A tryptophan on one of the target's helices marks this site, near a loop carrying a proline, an isoleucine and a glycine. The target is the DNA repair protein methylated-DNA--[protein]-cysteine S-methyltransferase from Candidatus Vondammii sp. HM_W22.

Target sequence: MSYQAVIHSPIGPLGIITDGDKLYSIDFLPAGTKLQSATDAGTAQVTEELRNYFKHADWHFSLSLRPKGTAFQLSVWQQLRQIPIGEVRSYGQIAKALGTGPRAVGNACRNNPLPIVVPCHRVVAATGPGGYDGQTGGRNMEIKGWLLAHEGVNL

Starting minibinder, 64 residues: MSEEEEEEKLFEKLKKDYKFYIKRFGKSEETLEEFLEIMGEIYFPDGDAKVVKKALKRLKKLFR

Folding the sequences together gives this model.
């Protein structure tokens, strides 16, 4: 599928795919990716809500979602949607709620097709005082840090 | 909140976001202008245009 929209953001270009009026995927794209205006009203709503999120840290998304995944992945992603903005959960807390292990939860989070909107960035490793585990310079870790800071969470 | 307080809050956020942006995409005059355009598009549609213009101008002066 090709993107129905590509928008700028403080974390780089975002590619948007919808399936009907339902959000199907959000992709983080490289610098220099050409902007693309939304092709329909459903896609335009997604882009507008993302812009509002970047403007307002407390934005509540009002979008219909259709992420593709296994039954287990869908159950994890549904748990993520319960985490309010400004809060975090550990992988172990999500795992306990689902009767599974934290590695399986971590894998499902990494495969989230709807980052930002399905808030995998709000799931963190449990650590001692100071919270966030690791200081790696990975691109996904940098984006996660930005989203949490934008939401008022400092680990 | 006064316009001065809004401007300062926005400027501090823009400064933090710009530092993230250049760490990820490189520091250059082109990257600064791109960032200013992005943040203008995010804030201008329904923001206080005076506050947004001032904060963006301060950012440009600080990093140009």
């Amino acid at each position: 599928m090709s993107y129905q929209a590509v928008i700028h953001s403080p974390i780089g270009p975002l590619g948007i795919i919808t399936d009907g009026d339902k959000l199907y995927s959000i992709d983080f794209l490289p610098a220099g990716t050409k902007l693309q205006s939304a092709t329909d009203a459903g896609t335009a709503q997604v882009t507008e809500e993302l812009r509002n999120y970047f403007k307002h840290a407390d934005w509540h998304f009002s979008l219909s979602l259709r992420p593709k995944g296994t039954a287990f992945q869908l159950s994890v992603w549904q748990q993520l949607r319960q985490i309010p903005i400004g809060e975090v959960r550990s992988y172990g807390q999500i795992a306990k709620a689902l009767g599974t292990g934290p590695r399986a939860v971590g894998n499902a989070c990494r495969n989230n097709p709807l980052p930002i909107v399905v808030p995998c960035h709000r799931v963190v490793a449990a650590t001692g005082p100071g919270g966030y585990d690791g200081q790696t310079g990975g691109r996904n870790m940098e984006i996660k840090g930005w989203l949490l800071a934008h939401e008022g969470v400092n680990l | 909140m006064s316009e001065e307080e809004e401007e300062e809050k926005l400027f501090e956020k823009l400064k933090k976001d710009y530092k993230f942006y250049i760490k990820r995409f490189g520091k250059s005059e082109e990257t600064l202008e791109e960032f200013l355009e992005i943040m203008g598009e995010i804030y201008f549609p329904d923001g206080d245009a005076k506050v947004v213009k001032k904060a963006l101008k301060r950012l440009k002066k600080l990093f140009r």

The structures are computed, so every effect on binding is a prediction rather than a measurement. Each mutant is compared with the parent, the best design so far.

Q: The binder's loop residue Asp46 forms a salt bridge with target Lys55. Could you say whether Asp46Gly is a favourable change?

A: Yes, it is predicted to be favourable, and it carries forward. Gly46 only grazes Lys55, but the backbone of binder Pro45 gains a hydrogen bond to that lysine. Glycine's flexibility may let the loop settle into position.

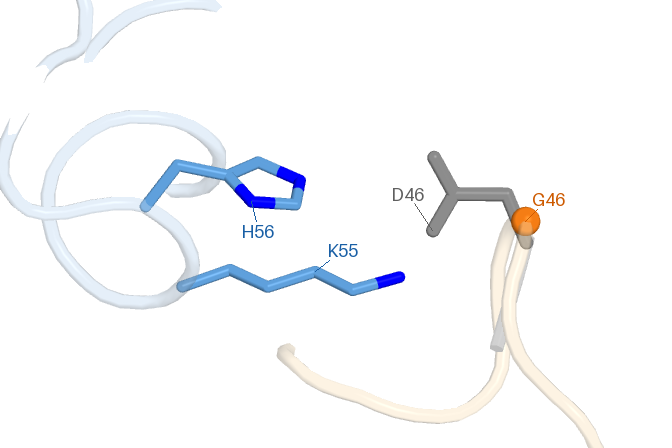
Asp46Gly, with the old side chain gray, the new residue orange, and target Lys55 and His56 blue. In every panel, a dashed line is a polar contact in that particular model; a bond that most other predictions lack is treated as absent in the text.

Q: Binder Phe25, in helix 1, rests on target Ile11, Gly12 and Ala31, while binder Ile38, in helix 2, meets target His8 and Ser9. Is the Phe25Trp and Ile38Met mutant a stronger binder than the parent?

A: No, it is predicted to be far weaker. It cannot be placed reliably on the target. Either side chain might fit poorly, but their effects cannot be separated.

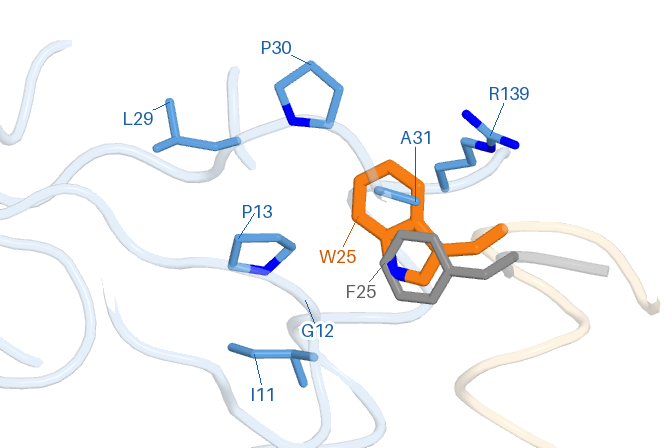
Phe25Trp with target residues including Ile11, Gly12 and Ala31.

Q: Binder Glu34, in helix 2, lies against target His8, while binder Leu62, in helix 3, has no lasting target contact. Would Glu34Lys with Leu62Lys help or hurt?

A: The pair is predicted to help, and both are kept. Lys34 only brushes His8, Lys62 stays uninvolved, and binder Arg24 loses its salt bridge to target Glu142. These contacts do not explain the gain, and neither change can claim it alone.

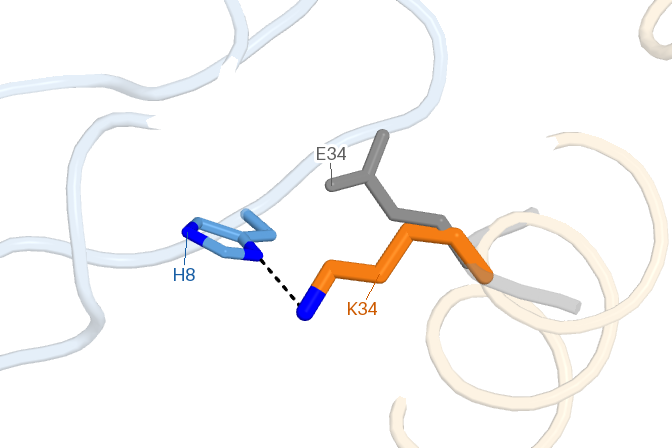
Glu34Lys beside target His8.

Q: Binder Arg24, in helix 1, touches target Arg139 and Ile143 and hydrogen bonds to the Arg139 backbone. Would you expect Arg24Met to loosen the binder's hold?

A: No, the modelled hold tightens, making this the parent. Met24 lies against target Arg139, Glu142 and Ile143. Methionine probably preserves the packing of a long side chain without putting two positive charges together.

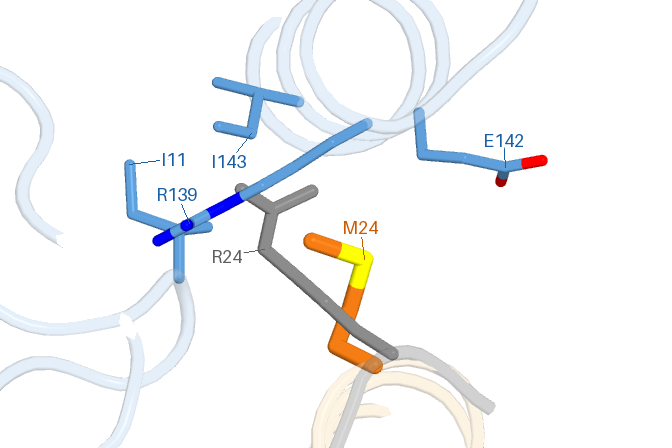
Arg24Met with target Ile11, Arg139, Glu142 and Ile143.

Q: Binder Ile42, in helix 2, nestles among target Pro10, Arg51, Phe54 and Lys55. Could you help me understand how Ile42Val affects recognition?

A: Predicted recognition suffers greatly. No dependable binding arrangement emerges. Valine is just one carbon smaller, which suggests this spot needs close filling.

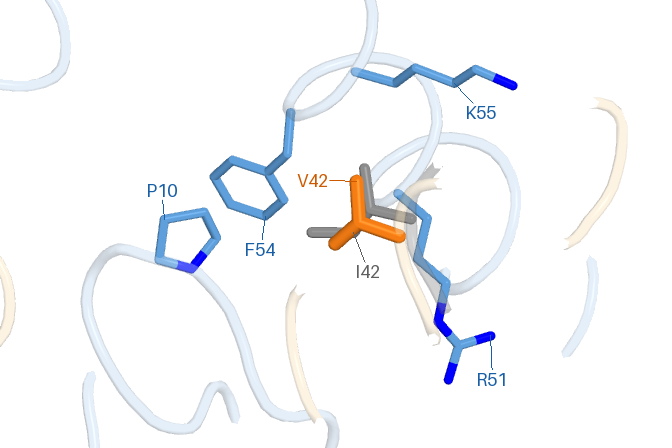
Ile42Val with target Pro10, Arg51, Phe54 and Lys55.

Q: Binder Lys13, in helix 1, hydrogen bonds to target His150. How does Lys13Arg fare?

A: It fares worse in the prediction. Arg13 bonds to the backbone of target Lys55 instead. The charge is unchanged, so lysine's reach and smaller tip may suit His150 better.

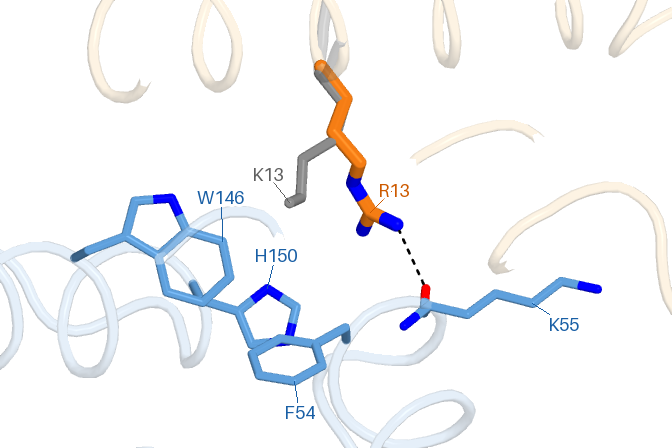
Lys13Arg with target Phe54, Lys55, Trp146 and His150.

Q: The binder's loop residue Pro45 bonds through its backbone to target Lys55. Is Pro45Leu a favourable change?

A: No, it is computed to be unfavourable. Leu45 keeps the bond and reaches target Arg51, but binder Lys34 leaves target His8 and binder Ile42 leaves target Pro10. Proline's rigidity may help keep helix 2 seated.

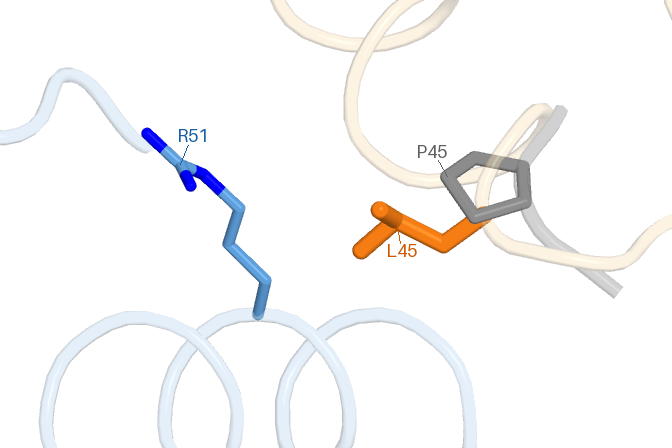
Pro45Leu beside target Arg51.

Q: Binder Phe25 still covers target Ile11, Gly12 and Ala31. Does Phe25Arg bind more strongly than the parent?

A: No, predicted binding is much weaker. The binder's position becomes uncertain, plausibly because a charged side chain suits this nonpolar patch poorly.

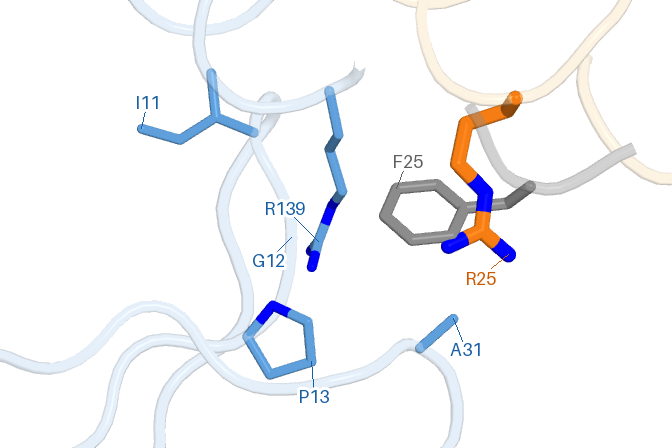
Phe25Arg with target Ile11, Gly12, Pro13, Ala31 and Arg139.

Q: Returning to binder Pro45 and its backbone bond to target Lys55, would Pro45Glu help or hurt?

A: It is expected to hurt. The bond survives, but Glu45 approaches the similarly charged target Glu48. Binder Ile42 loses target Arg51, and binder Tyr43 loses its backbone bond to target Lys55. Repulsion may contribute, though leucine's result points to losing proline as the shared cause.

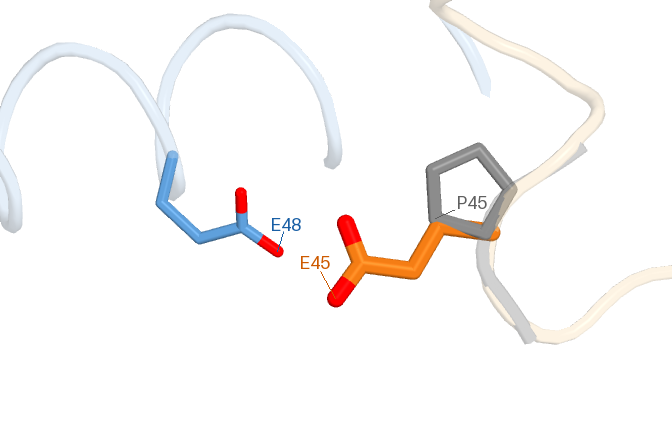
Pro45Glu beside target Glu48.

Q: Binder Glu41, in helix 2, only skims target Arg51. Would you expect Glu41Arg to loosen the hold?

A: Yes, the predicted hold loosens greatly. The binder sits differently, with Arg41 against target Tyr3 and Ile17 and salt bridged to target Asp27. A positive charge near Arg51 may disfavour the original placement, so a new salt bridge need not mean progress.

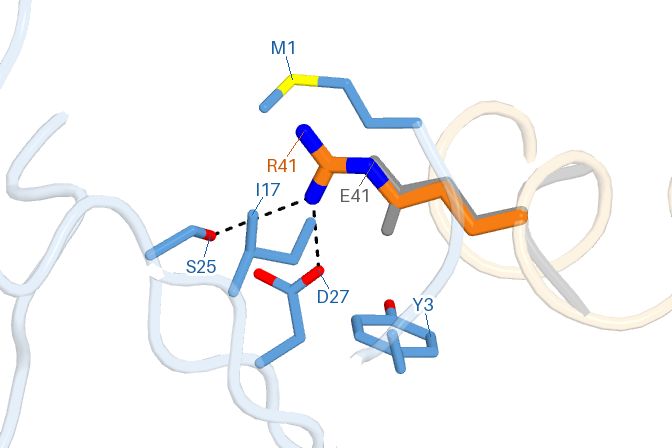
Glu41Arg, the old binder overlaid on the new pose, with target residues including Tyr3, Ile17 and Asp27.

Q: In the current parent, binder Lys34 leans on target His8. What does Lys34Tyr do to recognition?

A: Modelled recognition suffers badly. No convincing complex forms, perhaps because a rigid ring cannot fit where flexible glutamate and lysine do.

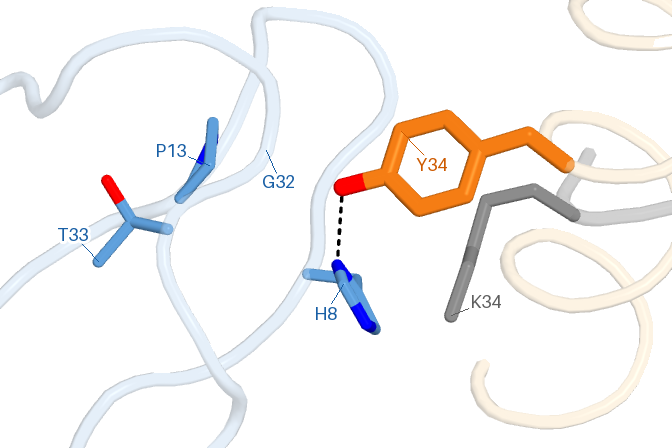
Lys34Tyr with target His8, Pro13, Gly32 and Thr33.

Q: Binder Tyr21, in helix 1, sits against target Pro10. How does Tyr21Leu fare beside the parent?

A: It is predicted to fare far worse. Its placement is unresolved. Aromatic faces pair well with proline rings, and branched leucine probably cannot reproduce that fit.

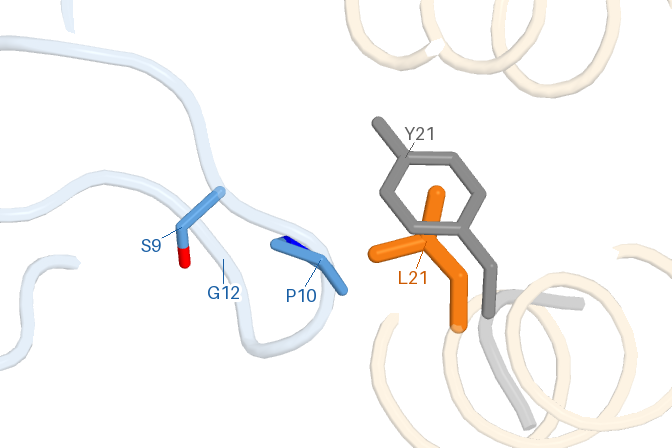
Tyr21Leu with target Ser9, Pro10 and Gly12.

Q: Take binder Phe25 again, over target Ile11, Gly12 and Ala31. Could you say whether Phe25His is favourable?

A: No, the prediction is unfavourable. Of those partners His25 keeps only Ala31, and binder Lys34 slips off target His8. A smaller, more polar ring seems to cover the patch incompletely, though it costs less than arginine.

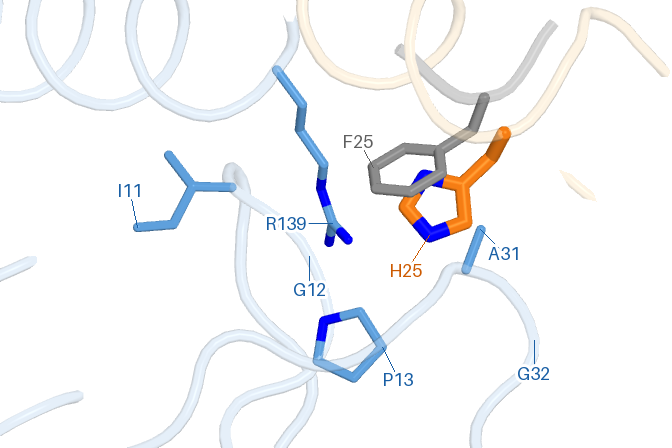
Phe25His with target residues including Ile11, Gly12 and Ala31.

Q: Binder Glu29, in helix 2, has no consistent partner on the target. Is Glu29Asp a stronger binder?

A: No, it is predicted to be about equivalent, and the parent stays. Asp29 also remains outside the interface, where shortening an acidic side chain probably matters little.

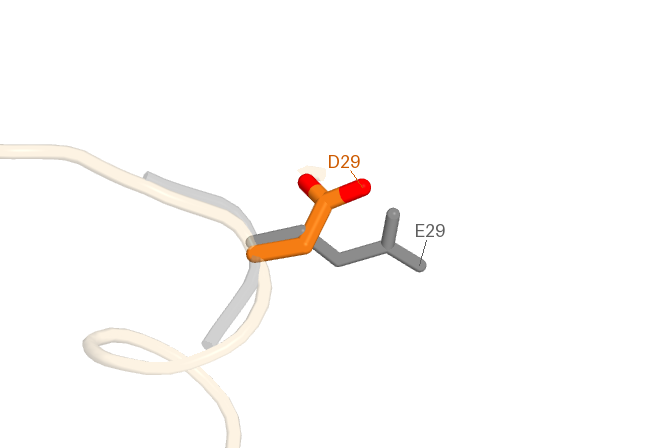
Glu29Asp, with no target residue near enough to draw.

Q: Binder Thr31, in helix 2, likewise lacks a regular target contact. Would Thr31Asn help or hurt?

A: It is predicted to help, and it is kept. Asn31 finds no steady partner either, and binder Lys34 loses target His8. The contacts leave this gain unexplained.

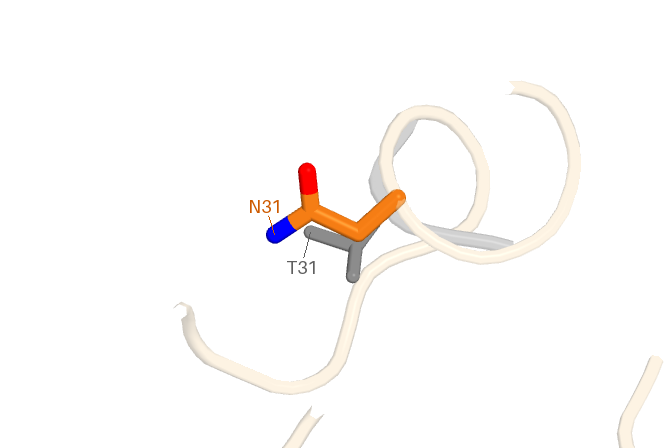
Thr31Asn, with no target residue near enough to draw.

Q: Binder Met24 now touches target Arg139 and Glu142, and binder Ile42 meets target Pro10, Arg51, Phe54 and Lys55. Would you expect Met24Trp with Ile42Trp to loosen the hold?

A: Yes, the computed hold loosens sharply. The mutant has no trustworthy position on the target. Crowding is plausible, but neither tryptophan can be blamed alone.

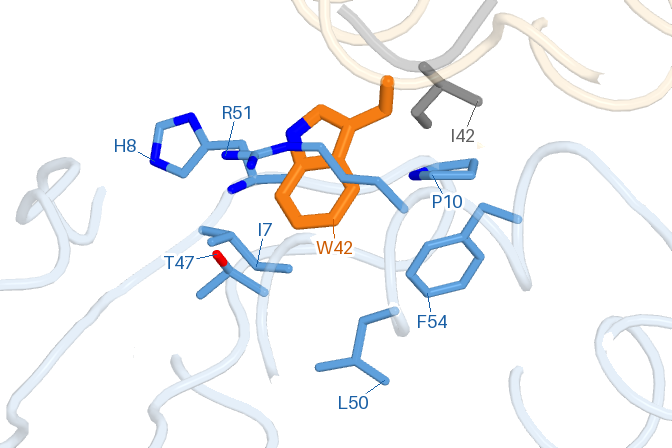
Ile42Trp, overlaid on the parent's pose, with target residues including Pro10, Arg51 and Phe54.

The best design combines Asp46Gly, Glu34Lys, Leu62Lys, Arg24Met and Thr31Asn. It is predicted to bind far better than the start, through a confidently modelled interface.

Final sequence: MSEEEEEEKLFEKLKKDYKFYIKMFGKSEENLEKFLEIMGEIYFPGGDAKVVKKALKRLKKKFR

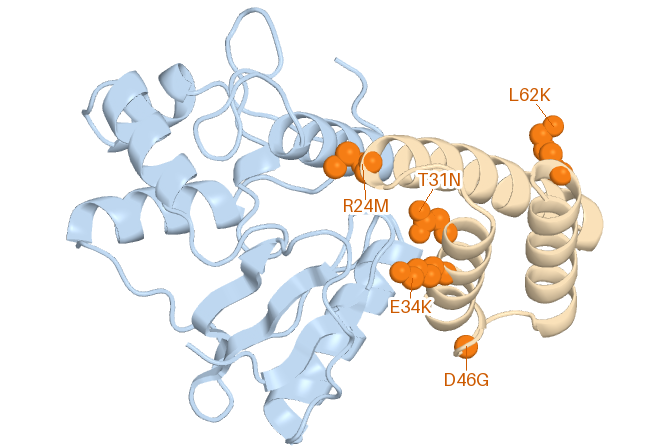
The final complex, target pale blue and binder pale orange, with side chains that differ from the start as orange spheres.

The predictions favour a binder that fits nonpolar side chains around the target's Pro10 and Ile11 loop: aromatic Phe20, Tyr21 and Phe25 from helix 1, and Ile38, Met39 and Ile42 from helix 2. Around them, binder Lys13 bonds to target His150, binder Asp17 to target Trp146, and binder Lys23 pairs with target Glu142. They also favour neutral methionine at binder position 24, beside target Arg139, and a binder loop of Pro45 and Gly46, with the Tyr43 and Pro45 backbones bonding to target Lys55.

On the binder, they argue against shrinking Ile42, trading the Tyr21 ring for leucine, making position 25 polar or charged, replacing Pro45, and putting arginine at 13 or 41 or tyrosine at 34. Tryptophan at 24, 25 or 42 also looks risky, though that evidence comes only from paired changes.